Recognition of a DUF3224 domain-containing protein by a nanobody

This site on a DUF3224 domain-containing protein poses a mixed chemical problem. Its strands present aromatic and aliphatic side chains beside charged ones, while its loops expose backbone groups that need hydrogen-bond partners once water is displaced.

Target sequence: MPTANATFKIASWKEEPYTTEPQKMVQAHVARTFEGDLEGTSHTEYLMAYTPAGASFVGLERFTGKLKGKEGTFVFQREGDVGADGVVHERFHIIAGSGTGKLEGISGKGTWDSGHADSYPIAFEFTL

Starting nanobody: EVQLVESGGGLVQAGGSLRLSCVASGIDIEDRFMAWYRQPPGNERDWVATIWDRYTAYADSVKGRFTVSRDNAKNTLYLQMNSLEPEDTATYYCWDFRLSIWGQGTLVTVSS

Predicted starting complex, target first:
Amino acid sequence: MPTANATFKIASWKEEPYTTEPQKMVQAHVARTFEGDLEGTSHTEYLMAYTPAGASFVGLERFTGKLKGKEGTFVFQREGDVGADGVVHERFHIIAGSGTGKLEGISGKGTWDSGHADSYPIAFEFTL
Amino acid sequence: EVQLVESGGGLVQAGGSLRLSCVASGIDIEDRFMAWYRQPPGNERDWVATIWDRYTAYADSVKGRFTVSRDNAKNTLYLQMNSLEPEDTATYYCWDFRLSIWGQGTLVTVSS
């Protein structure tokens, strides 16, 4: 069962509110850099809602770079919540048919739970 | 380019009050998901308080005694700490969730 282990950092984060009442809702534009079994960058478009419980989000993210040395791109879908204590609970999966280059045919999934950190470990369970 | 700088710590007697500041540069703090954490001597960092949009939340141990707020014009996050107890002794850090950055911390010592 192949697993790709990497870390990422947030390179940029920009939010554009589109509703402020009764809850604030935003589109967020996020860039990440990856090191490890994934080497490259990604861009995510999120839709997020802010509530008294914290925040909730869905997003589509395109990775560009290398997975275990194989160059290409793929898209994965993220969804999850941020608690009032700032802890994230997220799941994601690679969108079937989104792979390009040496990543054509890739599928996979994972979860990501994190508090505060300087960089974020992430693991993809994948098939190619 | 982005920095968070905490200040306002010091030595205070039990029952006293302090206000901590976290000045941000390189970002606007308005509406951002931001928090205060503290690290008691020899222990892990503990969550204290969070502010996001119009909402605030507090750890049970500080509820009713601490208040998180921000002043957008000064680009500053505050933690007002009242009725301080010796168990509140810690280095206090502010945190920005979007960029995952910390400040350097400010030490609060509460004497009995």

Numbering is sequential along each chain and follows no antibody scheme. All structures and outcomes here come from prediction, not measurement. Each trial changes the incumbent, the best binder design so far.

Trial 1. With lysine in place of Arg54 and isoleucine in place of Phe97, the modelled interaction gets weaker. In CDR2, arginine forms a salt bridge with target Glu21 and hydrogen-bonds to the backbone of Thr20 and Pro22; lysine only grazes that loop. In CDR3, isoleucine still meets target Gly86. Losing arginine's branched array of donors may matter, but neither change is tested alone.

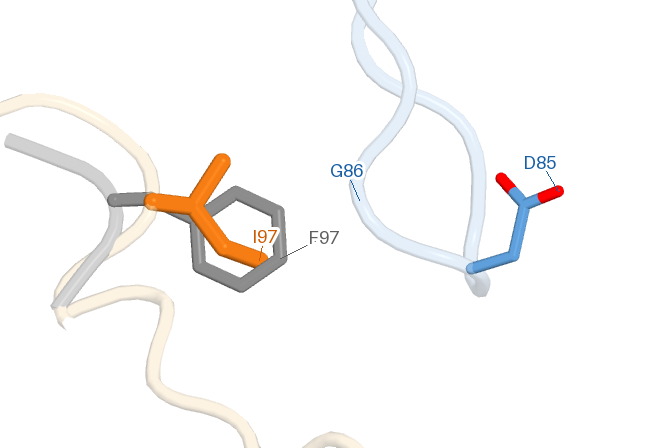
Isoleucine (orange) in place of Phe97 (gray), with target Asp85 and Gly86 (blue). Here and below, any dashes link polar atoms that lie close in one sampled model; a bond that most other predictions lack is treated as absent in the text.

Trial 2. Glutamate in place of Asp53 is expected to give a stronger binder, which becomes the incumbent. This CDR2 residue stays against target Lys24 but leaves target Tyr50, while binder Phe33 gains contact with target Ala84. The longer acid may suit the lysine better, though the contacts offer no clear explanation.

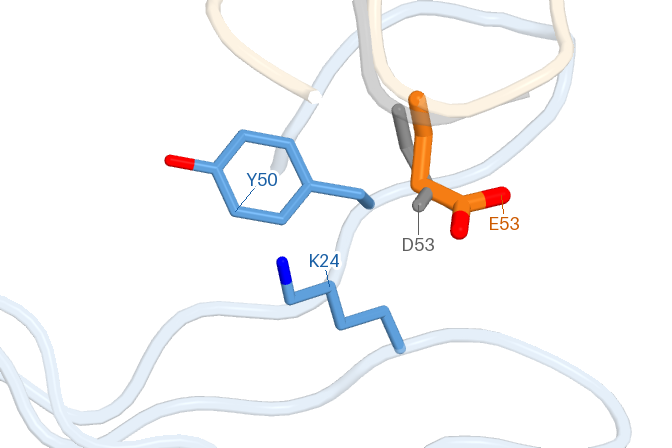
Glutamate in place of Asp53, with target Lys24 and Tyr50.

Trial 3. Phenylalanine in place of Tyr55 and serine in place of Trp95 weaken the modelled interaction. The CDR2 ring still rests on target Thr51 and Pro52. In CDR3, serine trades tryptophan's packing against target Gly86 and His116 for a hydrogen bond to that histidine. Binder Phe33 also leaves target Val82, Ala84 and Gly86, so disturbed packing may contribute.

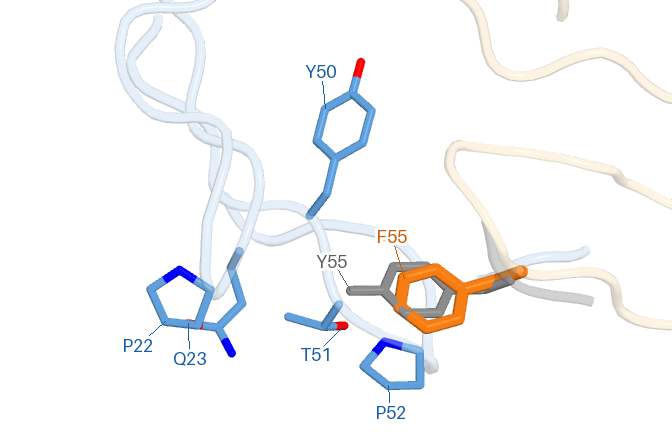
Phenylalanine in place of Tyr55, with target Tyr50, Thr51 and Pro52.

Trial 4. With isoleucine in place of Met34 and histidine in place of Arg98, the modelled interaction gets stronger, and both changes are kept. Neither residue at CDR1 position 34 touches the target steadily. In CDR3, histidine retains contact with target Trp13 and exchanges a salt bridge to target Glu15 for hydrogen bonds to Glu15 and Tyr50. A compact polar ring plausibly suits this patch, although isoleucine could help indirectly.

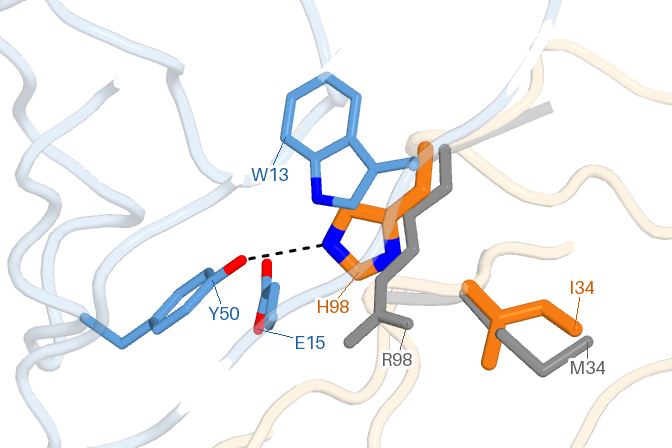
Histidine in place of Arg98 and isoleucine in place of Met34, with target Trp13, Glu15 and Tyr50.

Trial 5. Tryptophan in place of Phe33 leaves predicted binding about the same, and the incumbent stands. The larger CDR1 ring keeps target Tyr50, Gly54, Val82, Ala84 and Gly86 and adds Ala55 and Gly83. Losses elsewhere, including binder Phe97's contact with target Trp13, may offset the extra coverage.

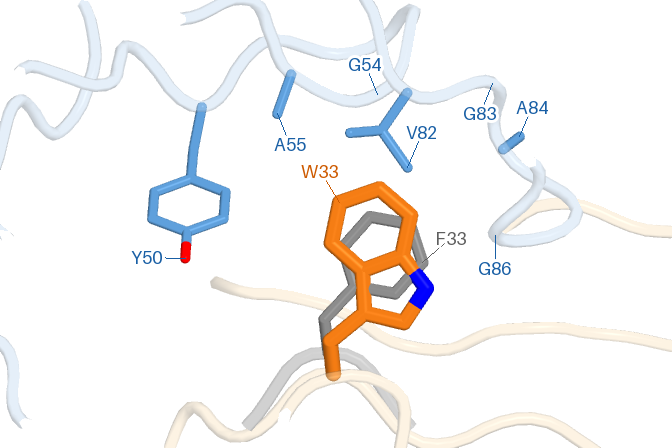
Tryptophan in place of Phe33, with target Tyr50, Ala55, Val82 and Gly83.

Trial 6. Aspartate in place of His98 is expected to make a far weaker binder. Contact with target Trp13 survives, but histidine's hydrogen bonds vanish and a carboxylate now lies close to target Glu15. Repulsion between like charges probably compounds the loss.

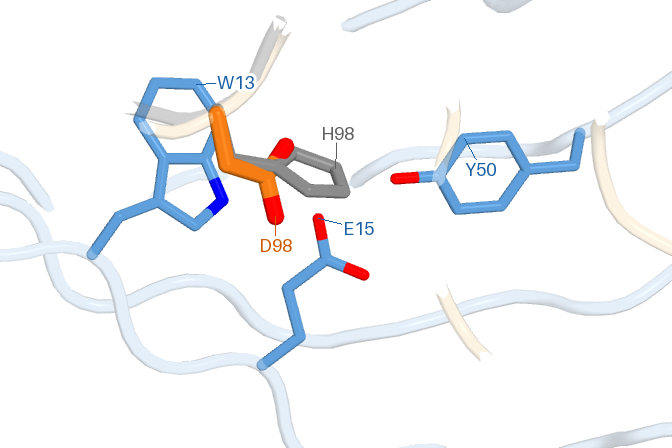
Aspartate in place of His98, with target Trp13, Glu15 and Tyr50.

Trial 7. With aspartate in place of Ser100, the modelled interaction is essentially unchanged, and serine stays. This CDR3 serine hydrogen-bonds to target Tyr120 and the backbone of Ala117, whereas aspartate merely brushes target Asp118. The contacts do not explain why the loss costs so little.

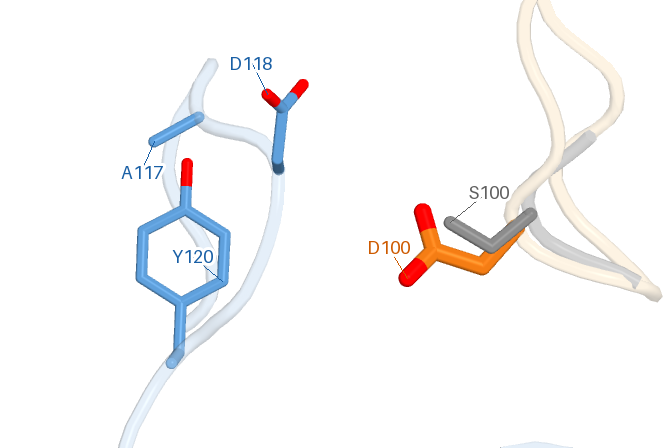
Aspartate in place of Ser100, with target Ala117, Asp118 and Tyr120.

Trial 8. Histidine in place of Phe97 and glutamate in place of Ser100 yield a weaker predicted binder. Phenylalanine lies against target Trp13, Val82 and Val88; histidine keeps only Val82. Glutamate touches target Ile10 and Tyr120 without serine's hydrogen bonds. Both changes bring greater polarity to largely nonpolar surfaces, and either could be responsible.

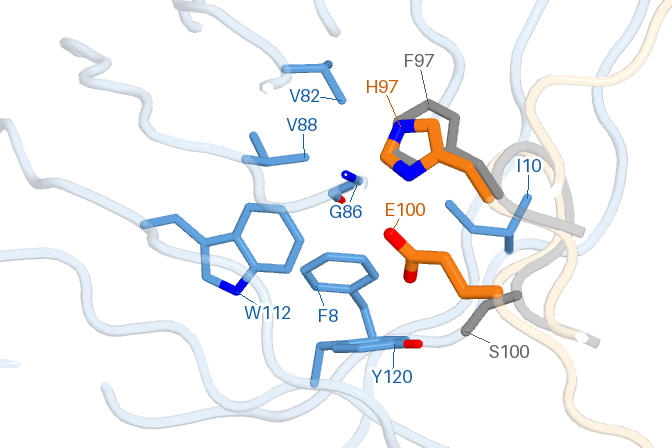
Histidine in place of Phe97 and glutamate in place of Ser100, with target Ile10, Val82, Val88 and Tyr120.

Trial 9. Given tyrosine in place of Phe97 and tryptophan in place of Ser100, the modelled interaction gets weaker. Tyrosine leaves phenylalanine's hydrophobic patch and hydrogen-bonds to the backbone of target Ala84 and Gly86. Tryptophan spreads over target Phe8, Ile10, Trp112 and Tyr120 but forfeits serine's hydrogen bonds. The new contacts apparently fail to repay those lost.

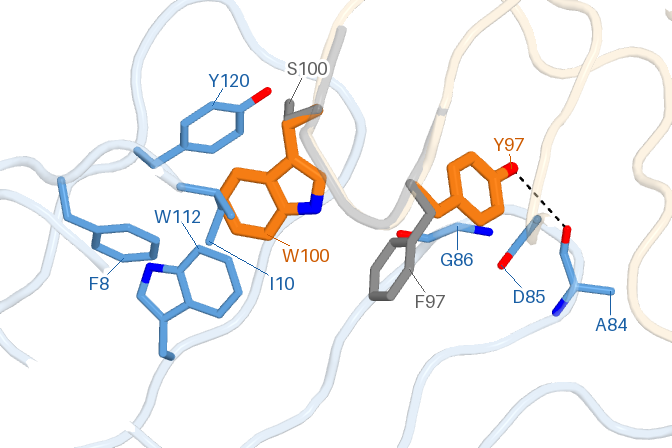
Tyrosine in place of Phe97 and tryptophan in place of Ser100, with target Ile10, Ala84, Gly86 and Tyr120.

Trial 10. Leucine in place of His98 is expected to produce a weaker binder. It preserves contact with target Trp13 but cannot hydrogen-bond to target Glu15 or Tyr50. This suggests that packing alone is insufficient here, while the absence of negative charge may explain why leucine costs less than aspartate.

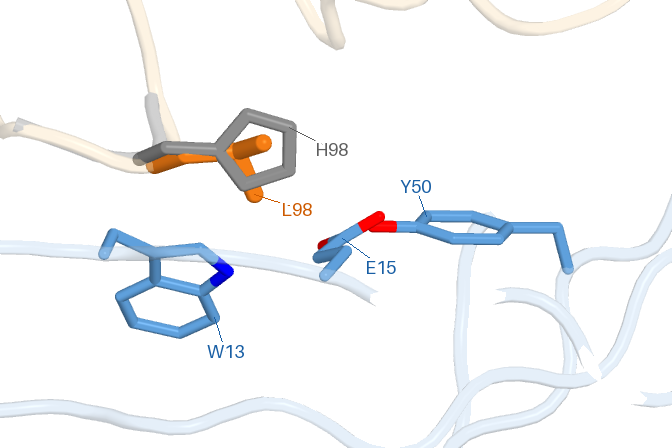
Leucine in place of His98, with target Trp13, Glu15 and Tyr50.

Trial 11. With alanine in place of Thr50 and proline in place of Ser100, the modelled interaction gets much weaker. In CDR2, alanine loses threonine's hydrogen bond to the backbone of target Ala84. Proline meets target Ile10 and Tyr120, but lacks serine's hydrogen bonds and may constrain CDR3. Their shares of the loss cannot be separated.

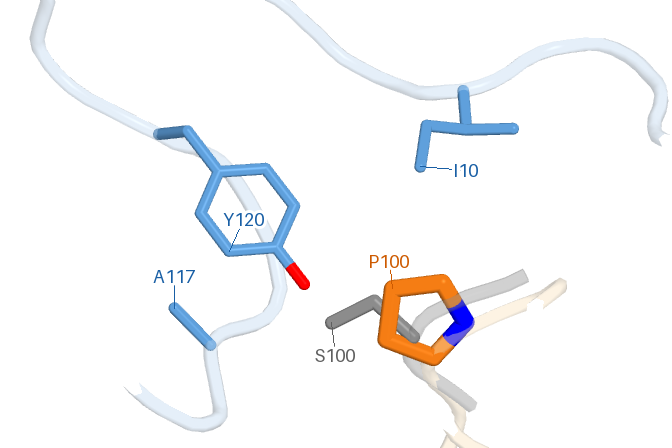
Proline in place of Ser100, with target Ile10, Ala117 and Tyr120.

Trial 12. Glutamine in place of Trp95 makes little difference to predicted binding and is not retained. In the incumbent, tryptophan rests only against target Gly86; glutamine skims target Ala117 and Tyr120. Binder Phe97 picks up target Asp85 and Gly86, perhaps compensating for the missing ring.

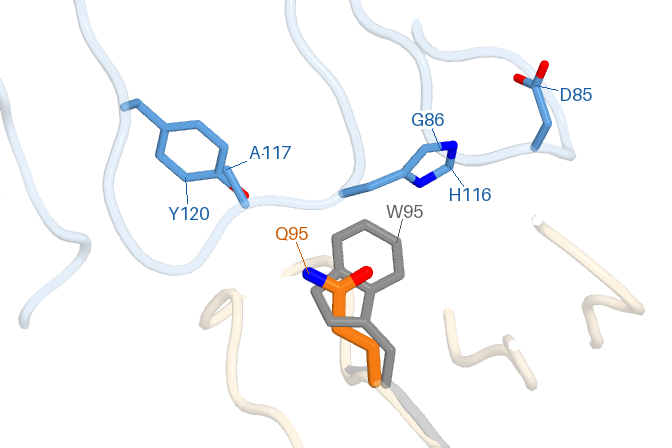
Glutamine in place of Trp95, with target Gly86, Ala117 and Tyr120.

Trial 13. The design with tyrosine in place of Phe33 and methionine in place of Trp52 is expected to be a far weaker binder. Tyrosine gains backbone hydrogen bonds to target Gly83, Ala84 and Gly86 but leaves Tyr50 and Gly54. In CDR2, methionine loses tryptophan's contact with target Tyr50 and Pro52, along with its hydrogen bonds to the Thr51 and Gly54 backbone. A flexible thioether is probably a poor substitute for the broad indole, though tyrosine may share the blame.

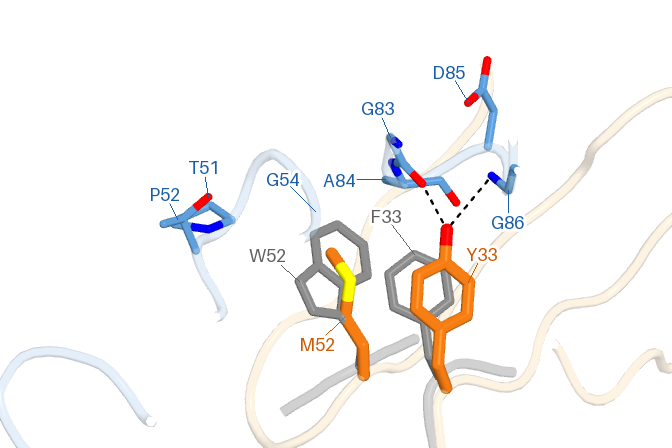
Tyrosine in place of Phe33 and methionine in place of Trp52, with target Thr51, Gly54, Gly83 and Ala84.

Trial 14. Tryptophan in place of Phe33, together with tyrosine in place of Trp95, weakens the modelled interaction. Tyrosine leaves target Gly86 for His116 and hydrogen-bonds to target Tyr120 and the Ala117 backbone. The new tryptophan misses target Ala84 and Gly86. Since it is neutral alone in trial 5, the cost probably comes from tyrosine or the combination.

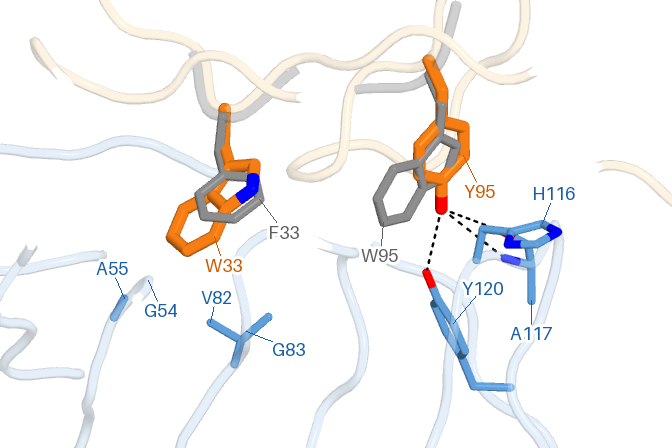
Tryptophan in place of Phe33 and tyrosine in place of Trp95, with target Val82, His116, Ala117 and Tyr120.

Trial 15. Aspartate in place of Glu53 and asparagine in place of Ser100 give a stronger predicted binder, the new incumbent. The restored aspartate touches target Lys24 without the salt bridge that glutamate makes in the preceding incumbent. Asparagine keeps the hydrogen bond to target Tyr120 and switches backbone partner from Ala117 to Asp118. Binder Arg54 also regains its bond to target Thr20. The amide may fit this loop better, but it is not tested alone.

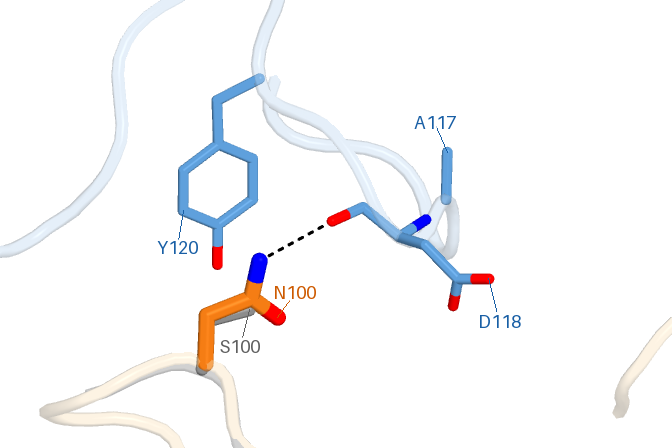
Asparagine in place of Ser100, with target Ala117, Asp118 and Tyr120.

Trial 16. With threonine in place of Arg54 and lysine in place of Asn100, the modelled interaction gets far weaker. Threonine makes no lasting contact, surrendering arginine's bonds to target Thr20, Glu21 and Pro22. Lysine lies along target Ile10, Trp112 and Tyr120, with a hydrogen bond from its own backbone to Tyr120, but loses the bond to target Asp118. As in trial 1, removing arginine is a plausible but unisolated cause.

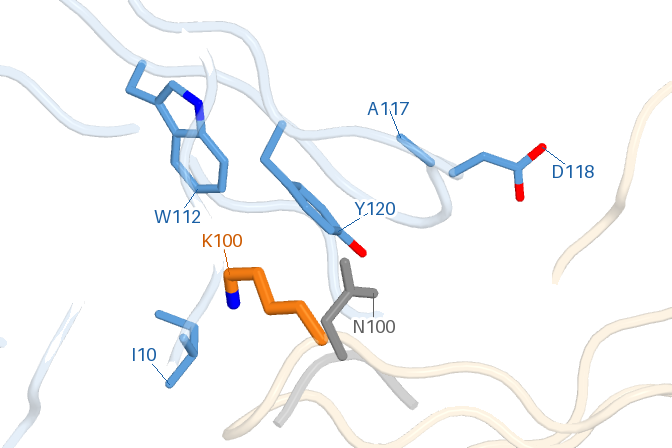
Lysine in place of Asn100, with target Ile10, Trp112, Asp118 and Tyr120.

The best design comes from trial 15 and is expected to be a far stronger binder than the start, with a confidently predicted interface. It carries isoleucine in place of Met34, histidine in place of Arg98 and asparagine in place of Ser100.

Final nanobody: EVQLVESGGGLVQAGGSLRLSCVASGIDIEDRFIAWYRQPPGNERDWVATIWDRYTAYADSVKGRFTVSRDNAKNTLYLQMNSLEPEDTATYYCWDFHLNIWGQGTLVTVSS

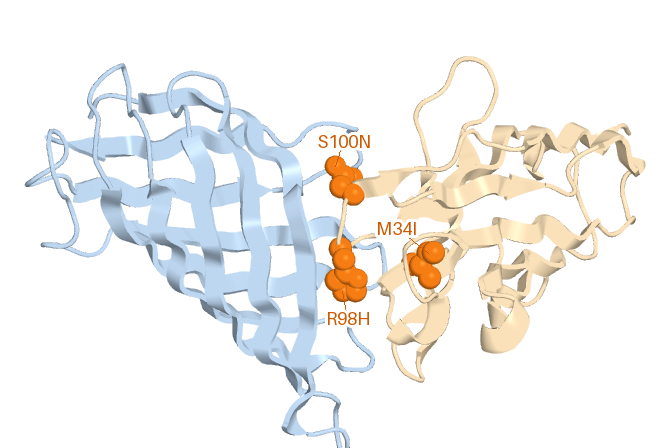
The final complex, with the target pale blue, the binder pale orange and side chains that differ from the start as orange spheres.

The predictions favor an aromatic core at binder Phe33, Trp52 and Phe97, covering the target surface around Trp13, Tyr50 and Val82. Around it they favor polar partners for the target's loops: binder Arg54 for Glu21 and its flanking backbone, binder Thr50 for the Ala84 backbone, and a small neutral side chain such as Asn100 for Asp118 and Tyr120. Most of these preferences rest on paired changes. The clearest concerns binder position 98, where histidine combines packing with hydrogen bonding, a purely nonpolar leucine does worse, and an acid beside target Glu15 is especially to be avoided. Extra bulk or new hydrogen bonds bring no predicted advantage when they displace the core's existing packing.